The target is phosphoenolpyruvate--glycerone phosphotransferase from Staphylococcaceae.

Target sequence: MTNIVIISHSKEIAEGTKALLNQMAGDVNVIVQGGVDGKIGTSYDHIQELINELTDDALCFYDIGSAEMNLDLAIEMYEGDQRIEKVQAPIVEGSFTAAVQLSVGSSIEQTLGELNKTFG

Starting nanobody, numbered sequentially along its chain: EVQLVESGGRLVRTGGSLRLSCAASGFTSSIKTVGWFRQAPGKEREVVAAIDFDVGFIWHADFVKGRFTISRDNAKNTVYLQMNSLKPEDTAVYYCAAWLRLSSVSGRPSNAYWGQGTQVTVSS

Every structure and binding outcome here is a computed prediction, not a measurement.

## Variant 1

True or false: with L102F+S106T+G107H, the nanobody binds less well than the starting design, our baseline? True, predicted binding weakens.

In CDR3, F102 rests against target K86 and Q88 as leucine does, T106 moves closer to target L112, and H107 stays peripheral. Framework F37 loses contact with target L73, but nothing clearly explains the decline.

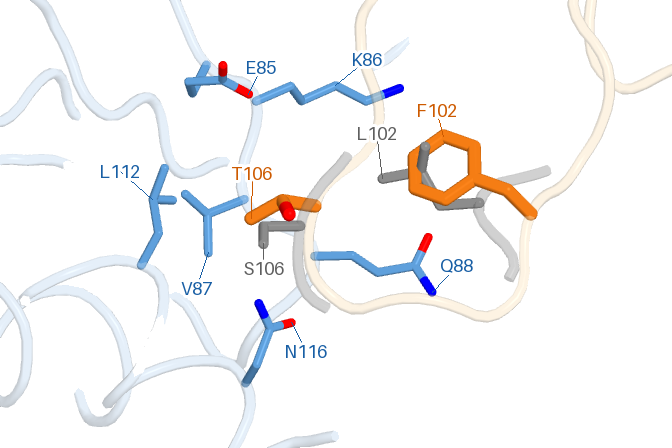
L102F+S106T near target K86, Q88 and L112, with old side chains gray, new ones orange and target residues blue. These views use one predicted model apiece and draw its polar contacts as dashes; only those that persist from model to model count as bonds in the text.

## Variant 2

Suppose A50D+S106D were present. Would the nanobody be a poorer binder? Yes, a poorer one in the model.

CDR2's A50 lies against target M69 and L73, whereas D50 meets target G65 in a shifted pose. Binder F37 also leaves target L73 and M77 for M69. The hydrophobic patch probably disfavors a charge, though the peripheral D106 may contribute.

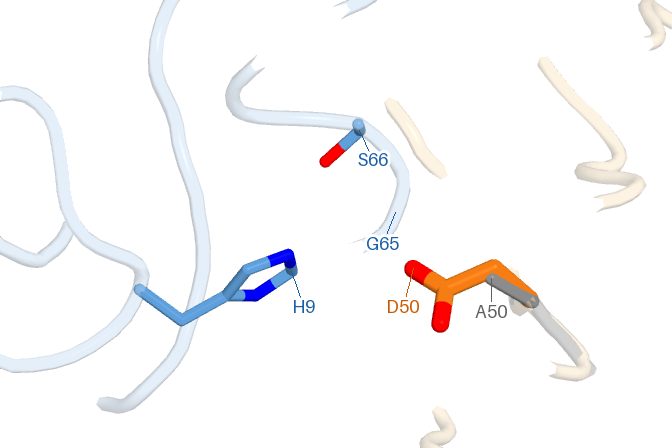
A50D near target H9, G65 and S66, with the old binder laid onto the new pose.

## Variant 3

Is W99F+P109R harmful or helpful? Neither, apparently: predicted binding is about the same, so the baseline stays.

In CDR3, F99 covers target D72, L73 and E76 just as tryptophan does, suggesting that a smaller aromatic ring can serve. P109 has no stable partner, and R109 only grazes target I75, Y78 and I84.

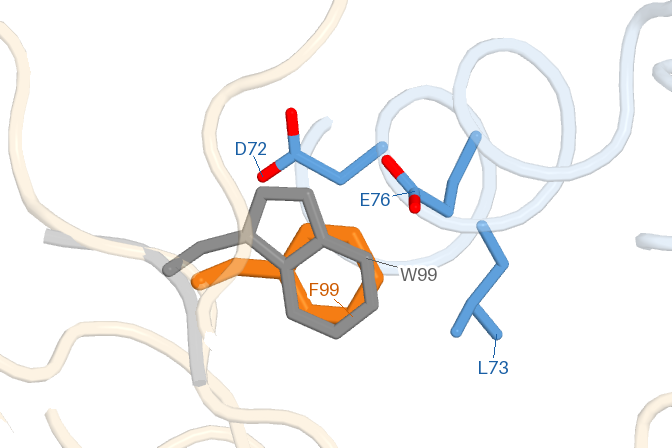
W99F beside target D72, L73 and E76.

## Variant 4

Does D52E+L102E+S106K affect binding? It seems to: predicted binding weakens.

Binder E102 gives up leucine's packing against target K86 and Q88, despite the possible attraction to lysine. Binder positions 52 and 106 make only glancing contacts before and after, while framework V47 loses target Y44. Reduced packing is a plausible cause, but no substitution is isolated.

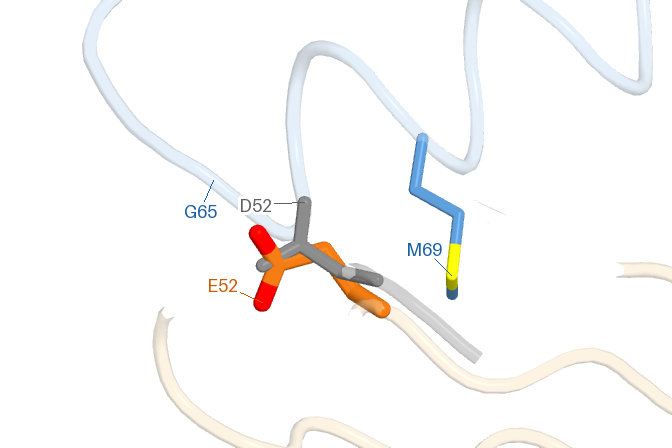
D52E near target G65 and M69.

## Variant 5

True or false: with S104E+V105F, the nanobody no longer binds as well as the baseline? True, it is predicted to bind far less well.

In the baseline's CDR3, S104 is peripheral, while V105 nestles against target L115, N116 and F119 and hydrogen-bonds backbone to backbone with target Q88. Phenylalanine may crowd that site, but the variant has no reliable pose in which to check.

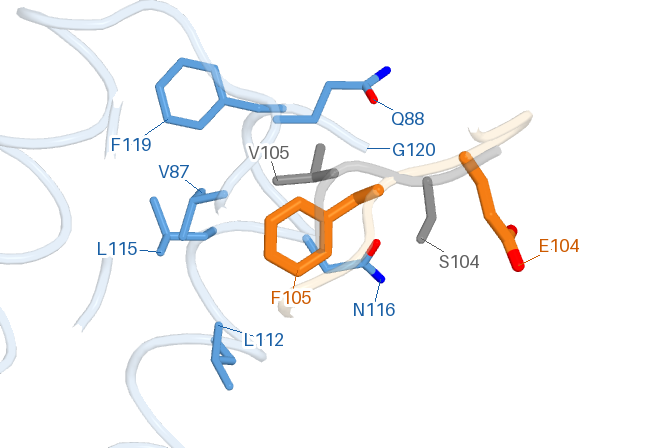
S104E+V105F with target Q88, L115, N116 and F119.

## Variant 6

Suppose F57D+S104H were present. Would binding be poorer? No, it is predicted to be better, and this becomes the baseline.

CDR2's F57 lies over target I64, G65 and S66. D57 stays against G65 and S66 and adds hydrogen bonds to target H9 and the S66 backbone, donors well suited to a carboxylate. Binder D52 also settles against target M69. H104, like serine, only brushes target Q88, so D57 is the likelier contributor, though it is not tested alone.

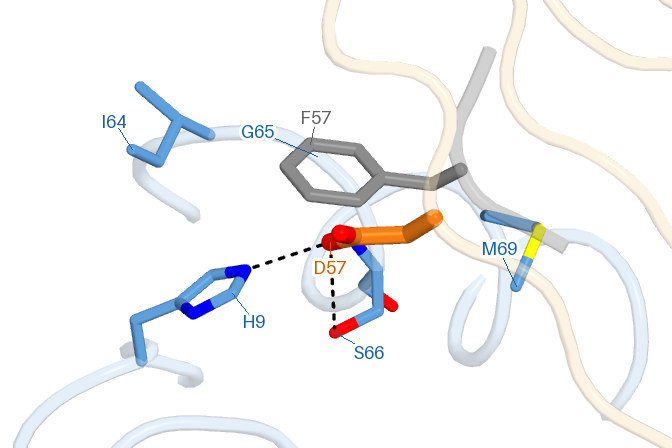
F57D beside target H9, I64, G65 and S66.

## Variant 7

Is D57E+L102R+V105L harmful or helpful? Apparently neither, according to the prediction, and the baseline stays.

Binder E57 still hydrogen-bonds to target H9 and S66, so either acid seems to fit. R102 loses leucine's packing but keeps a backbone hydrogen bond to target Q88, and L105 largely withdraws from valine's site. New packing of binder V55 against target G65, and of binder W59 against target L73, may compensate.

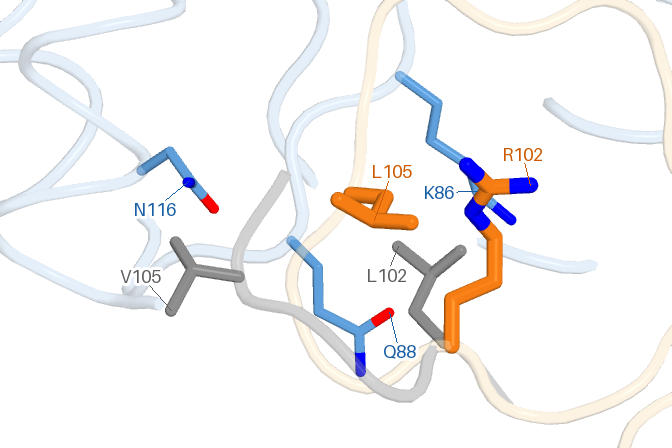
L102R+V105L near target K86, Q88 and N116, with the old binder laid onto the new pose.

## Variant 8

Does T33N+D52N+R108W change how the nanobody binds? It seems to: modeled binding weakens greatly.

In the baseline, CDR1's T33 touches target M69, CDR2's D52 touches target G65 and M69, and CDR3's R108 hardly reaches target E85. The variant cannot be placed with confidence, so contacts cannot tell us which substitution matters.

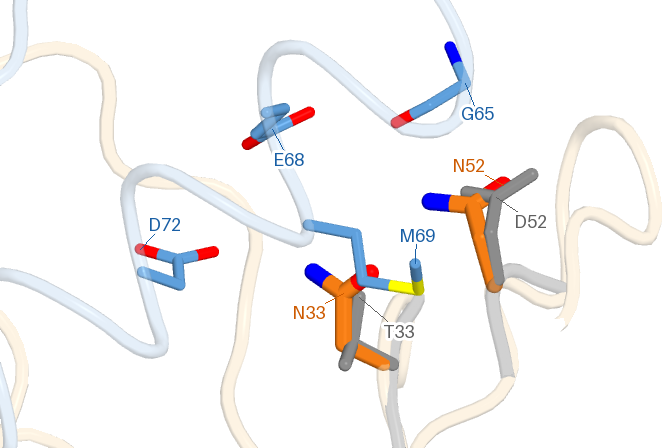
T33N+D52N near target G65, E68, M69 and D72, with the variant laid onto the baseline's pose.

## Variant 9

True or false: I51P+D52E leaves the nanobody binding less well than the baseline? True, and the predicted loss is large.

Binder I51 only skims target M69, while D52 sits against target G65 and M69. No dependable pose emerges for the variant. Proline restricts the backbone and removes its amide hydrogen, so it may distort the strand leading into the CDR2 loop; the longer E52 could also be responsible.

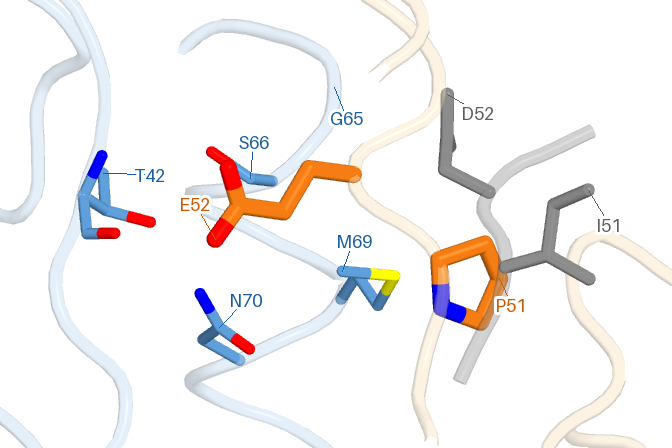
I51P+D52E near target G65, S66 and M69, with the variant laid onto the baseline's pose.

## Variant 10

Suppose the nanobody carried T33N+W59Y+P109A. Would it become a poorer binder? No, a better one by prediction, and all three substitutions join the baseline.

Binder N33 keeps threonine's contact with target M69, and its amide adds a hydrogen bond to target D72, while binder K32 loses its salt bridge to D72. CDR2's Y59 takes over tryptophan's place against target Y44. A109 loosens proline's contact with target K86, and binder V55 gains target G65. The new hydrogen bond may help, but the credit cannot be divided.

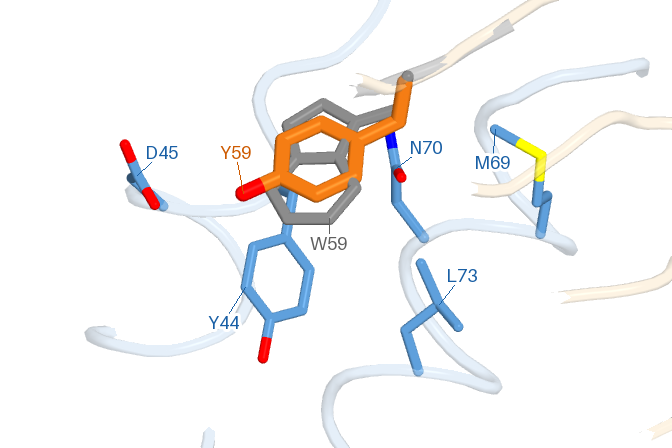
W59Y near target Y44, D45 and L73.

## Variant 11

Is D57Y+L102Y+H104Q harmful or helpful? Very harmful to predicted binding, apparently.

Binder Y57 leans on target S66 and M69 but lacks aspartate's hydrogen bonds to H9 and S66. Y102 loses leucine's packing, Q104 stays peripheral, and binder N33 no longer bonds to target D72. The lost polar contacts probably account for part of the drop.

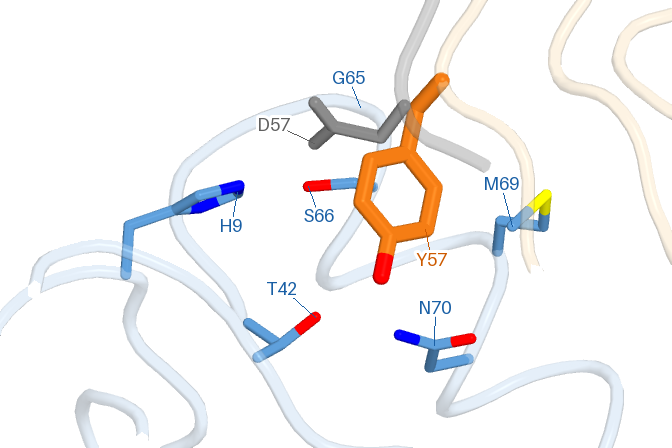
D57Y near target H9, S66 and M69.

## Variant 12

Does K32G+D57Y make a difference to binding? It seems to: computed binding weakens.

Glycine removes the salt bridge between CDR1's K32 and target E68. Y57 again touches target S66 without aspartate's hydrogen bonds. Either loss could matter, and a new salt bridge from framework R45 to target E76 appears insufficient to offset them.

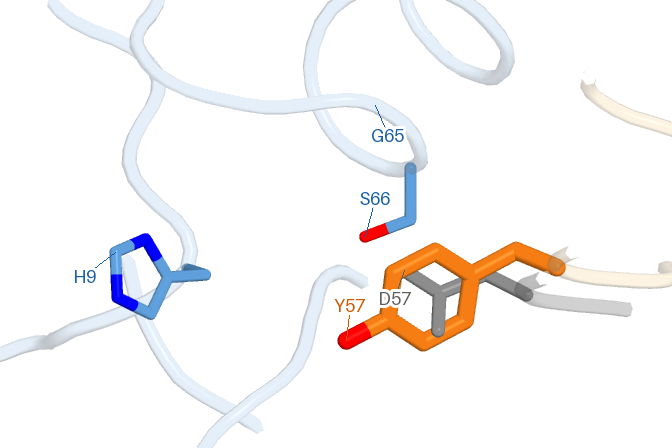
D57Y beside target H9, G65 and S66.

## Variant 13

True or false: with I58V+L102N, binding falls below the baseline's? False; it is predicted to be about as good, and the baseline is kept.

CDR2's position 58 hardly meets target M69 with either side chain. N102 trades packing against target K86 and Q88 for a backbone hydrogen bond to Q88, and binder R45 pairs with target E76. Leucine therefore seems replaceable at 102.

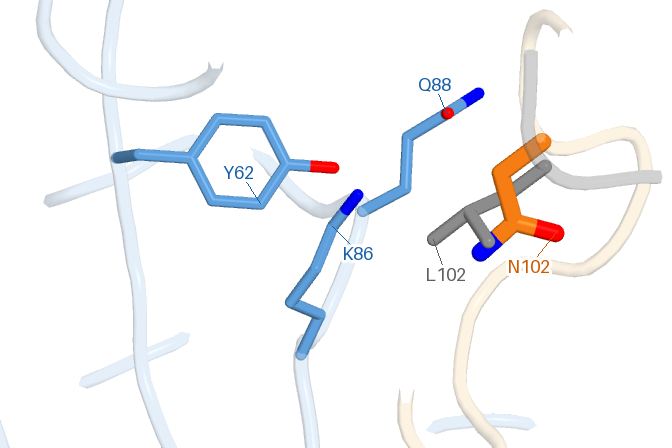
L102N near target Y62, K86 and Q88.

## Variant 14

Suppose Y59W+H104S+V105Y were present. Would this be a poorer binder? Yes, it is expected to be poorer.

The reversions at binder positions 59 and 104 keep the same partners, target Y44 and, faintly, Q88. Compared with valine, Y105 gains target V87, Q88 and G120 but loses F119. The ring may fit less well despite its wider reach, or the reversions may undo earlier gains.

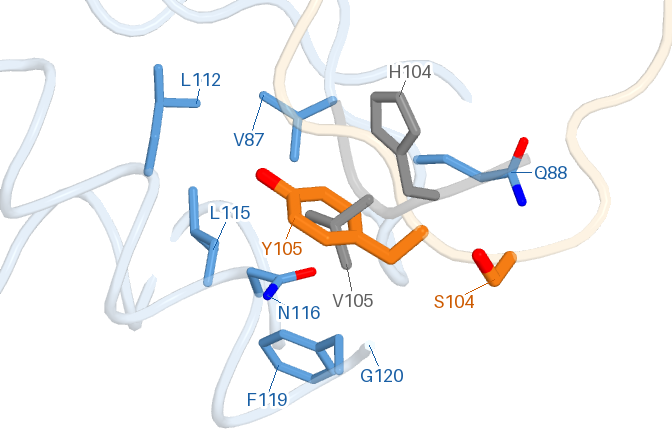
H104S+V105Y near target Q88, L115, N116 and F119.

## Variant 15

Is D57F+Y59W+A109V harmful or helpful? Harmful, apparently, with a steep fall in predicted binding.

Phenylalanine's side chain cannot supply the hydrogen bonds that binder D57 makes to target H9 and S66. The other substitutions alter Y59, against target Y44, and the peripheral A109. The variant's placement is too uncertain to confirm any cause.

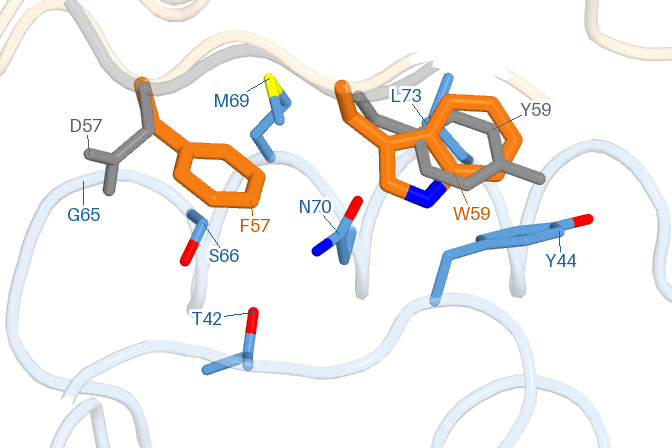
D57F+Y59W near target Y44, G65 and S66, with the variant laid onto the baseline's pose.

## Variant 16

Does Y59W+W99K+V105L affect binding? It seems to: predicted binding weakens sharply.

Binder K99 forms a salt bridge with target E76 but loses tryptophan's contact with target L73. W59 stays against target Y44, L105 adds target V87 and A89 to valine's partners, and binder D57 loses its bond to the target's S66 side chain. The salt bridge may be a poor exchange for an aromatic surface, though W99K is not isolated.

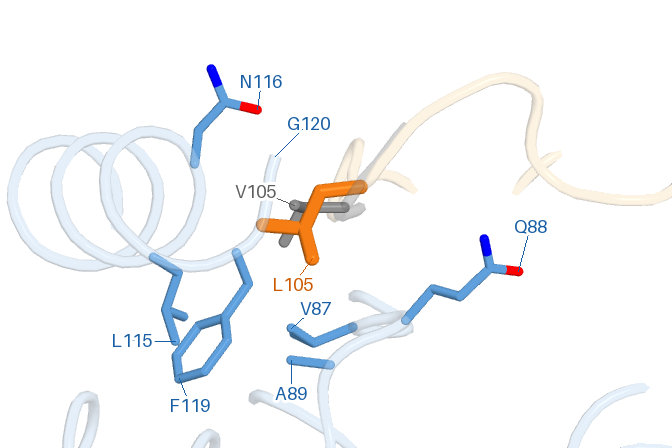
V105L among target V87, A89, L115, N116 and F119.

## Variant 17

True or false: with V55T+Y59I+W99K, the nanobody binds less well than the baseline? True, far less well in the model.

In CDR2, T55 loses valine's contact with target G65, and I59 leaves target Y44 for M69 and L73. K99 again pairs with target E76 while losing L73, and binder D57 loses its bonds to the side chains of target H9 and S66. Removing both aromatics plausibly unsettles the wider interface.

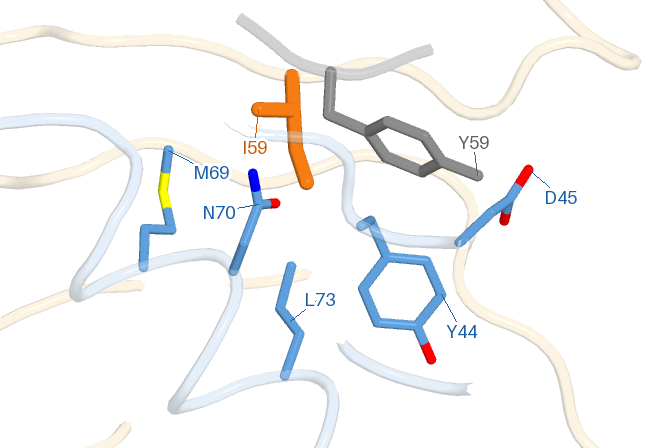
Y59I near target Y44, M69 and L73.

## Variant 18

Suppose D52E+D57I+Y59E were present. Would the binder be poorer? Yes, it is predicted to be much poorer.

Isoleucine removes the carboxylate that bonds to target H9 and S66. E59 replaces the ring against target Y44 with a charge that nearby target D45 might repel, and E52 lengthens a side chain already against target G65 and M69. Without a trustworthy pose, these explanations remain conjectures.

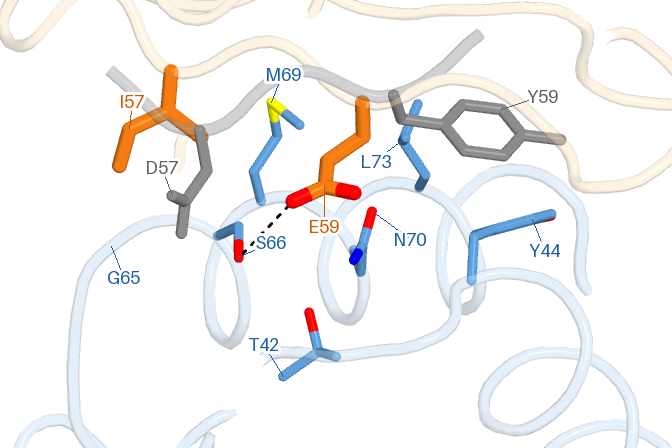
D57I+Y59E near target Y44, G65 and S66, with the variant laid onto the baseline's pose.

## What the predictions favor

The best design is variant 10, which carries T33N+F57D+W59Y+S104H+P109A. It has a confidently modeled interface and is predicted to bind far better than the start.

Its sequence: EVQLVESGGRLVRTGGSLRLSCAASGFTSSIKNVGWFRQAPGKEREVVAAIDFDVGDIYHADFVKGRFTISRDNAKNTVYLQMNSLKPEDTAVYYCAAWLRLSHVSGRASNAYWGQGTQVTVSS

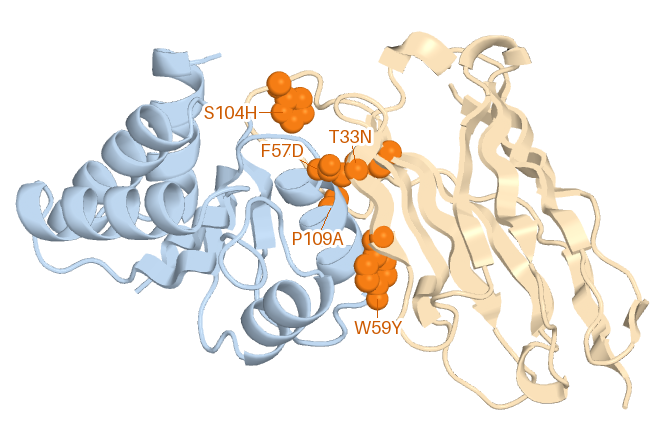
The whole complex, with the target pale blue, the binder pale orange and side chains that differ from the start as orange spheres.

The predictions favor a hydrophobic center, with binder F37, V47 and A50 covering target M69, L73 and M77. They also favor aromatics at two binder positions: tryptophan or phenylalanine at 99, across target D72, L73 and E76, and a ring at 59, perhaps preferably tyrosine, against target Y44.

Around that center, they favor matched polar groups. The best supported is aspartate or glutamate at binder position 57, facing target H9 and S66. Binder K32 pairs with target E68, and binder N33 with target D72. Valine at binder position 105 suits target L115, N116 and F119, with leucine tolerated in one combination, while position 102 accepts leucine, asparagine or arginine.

The predictions disfavor variants with a charge at binder position 50, a replacement for D52, a hydrophobic or aromatic residue at 57, no ring at 59, lysine at 99, or an aromatic at 102 or 105. Because every variant combines substitutions, each of these preferences is an inference.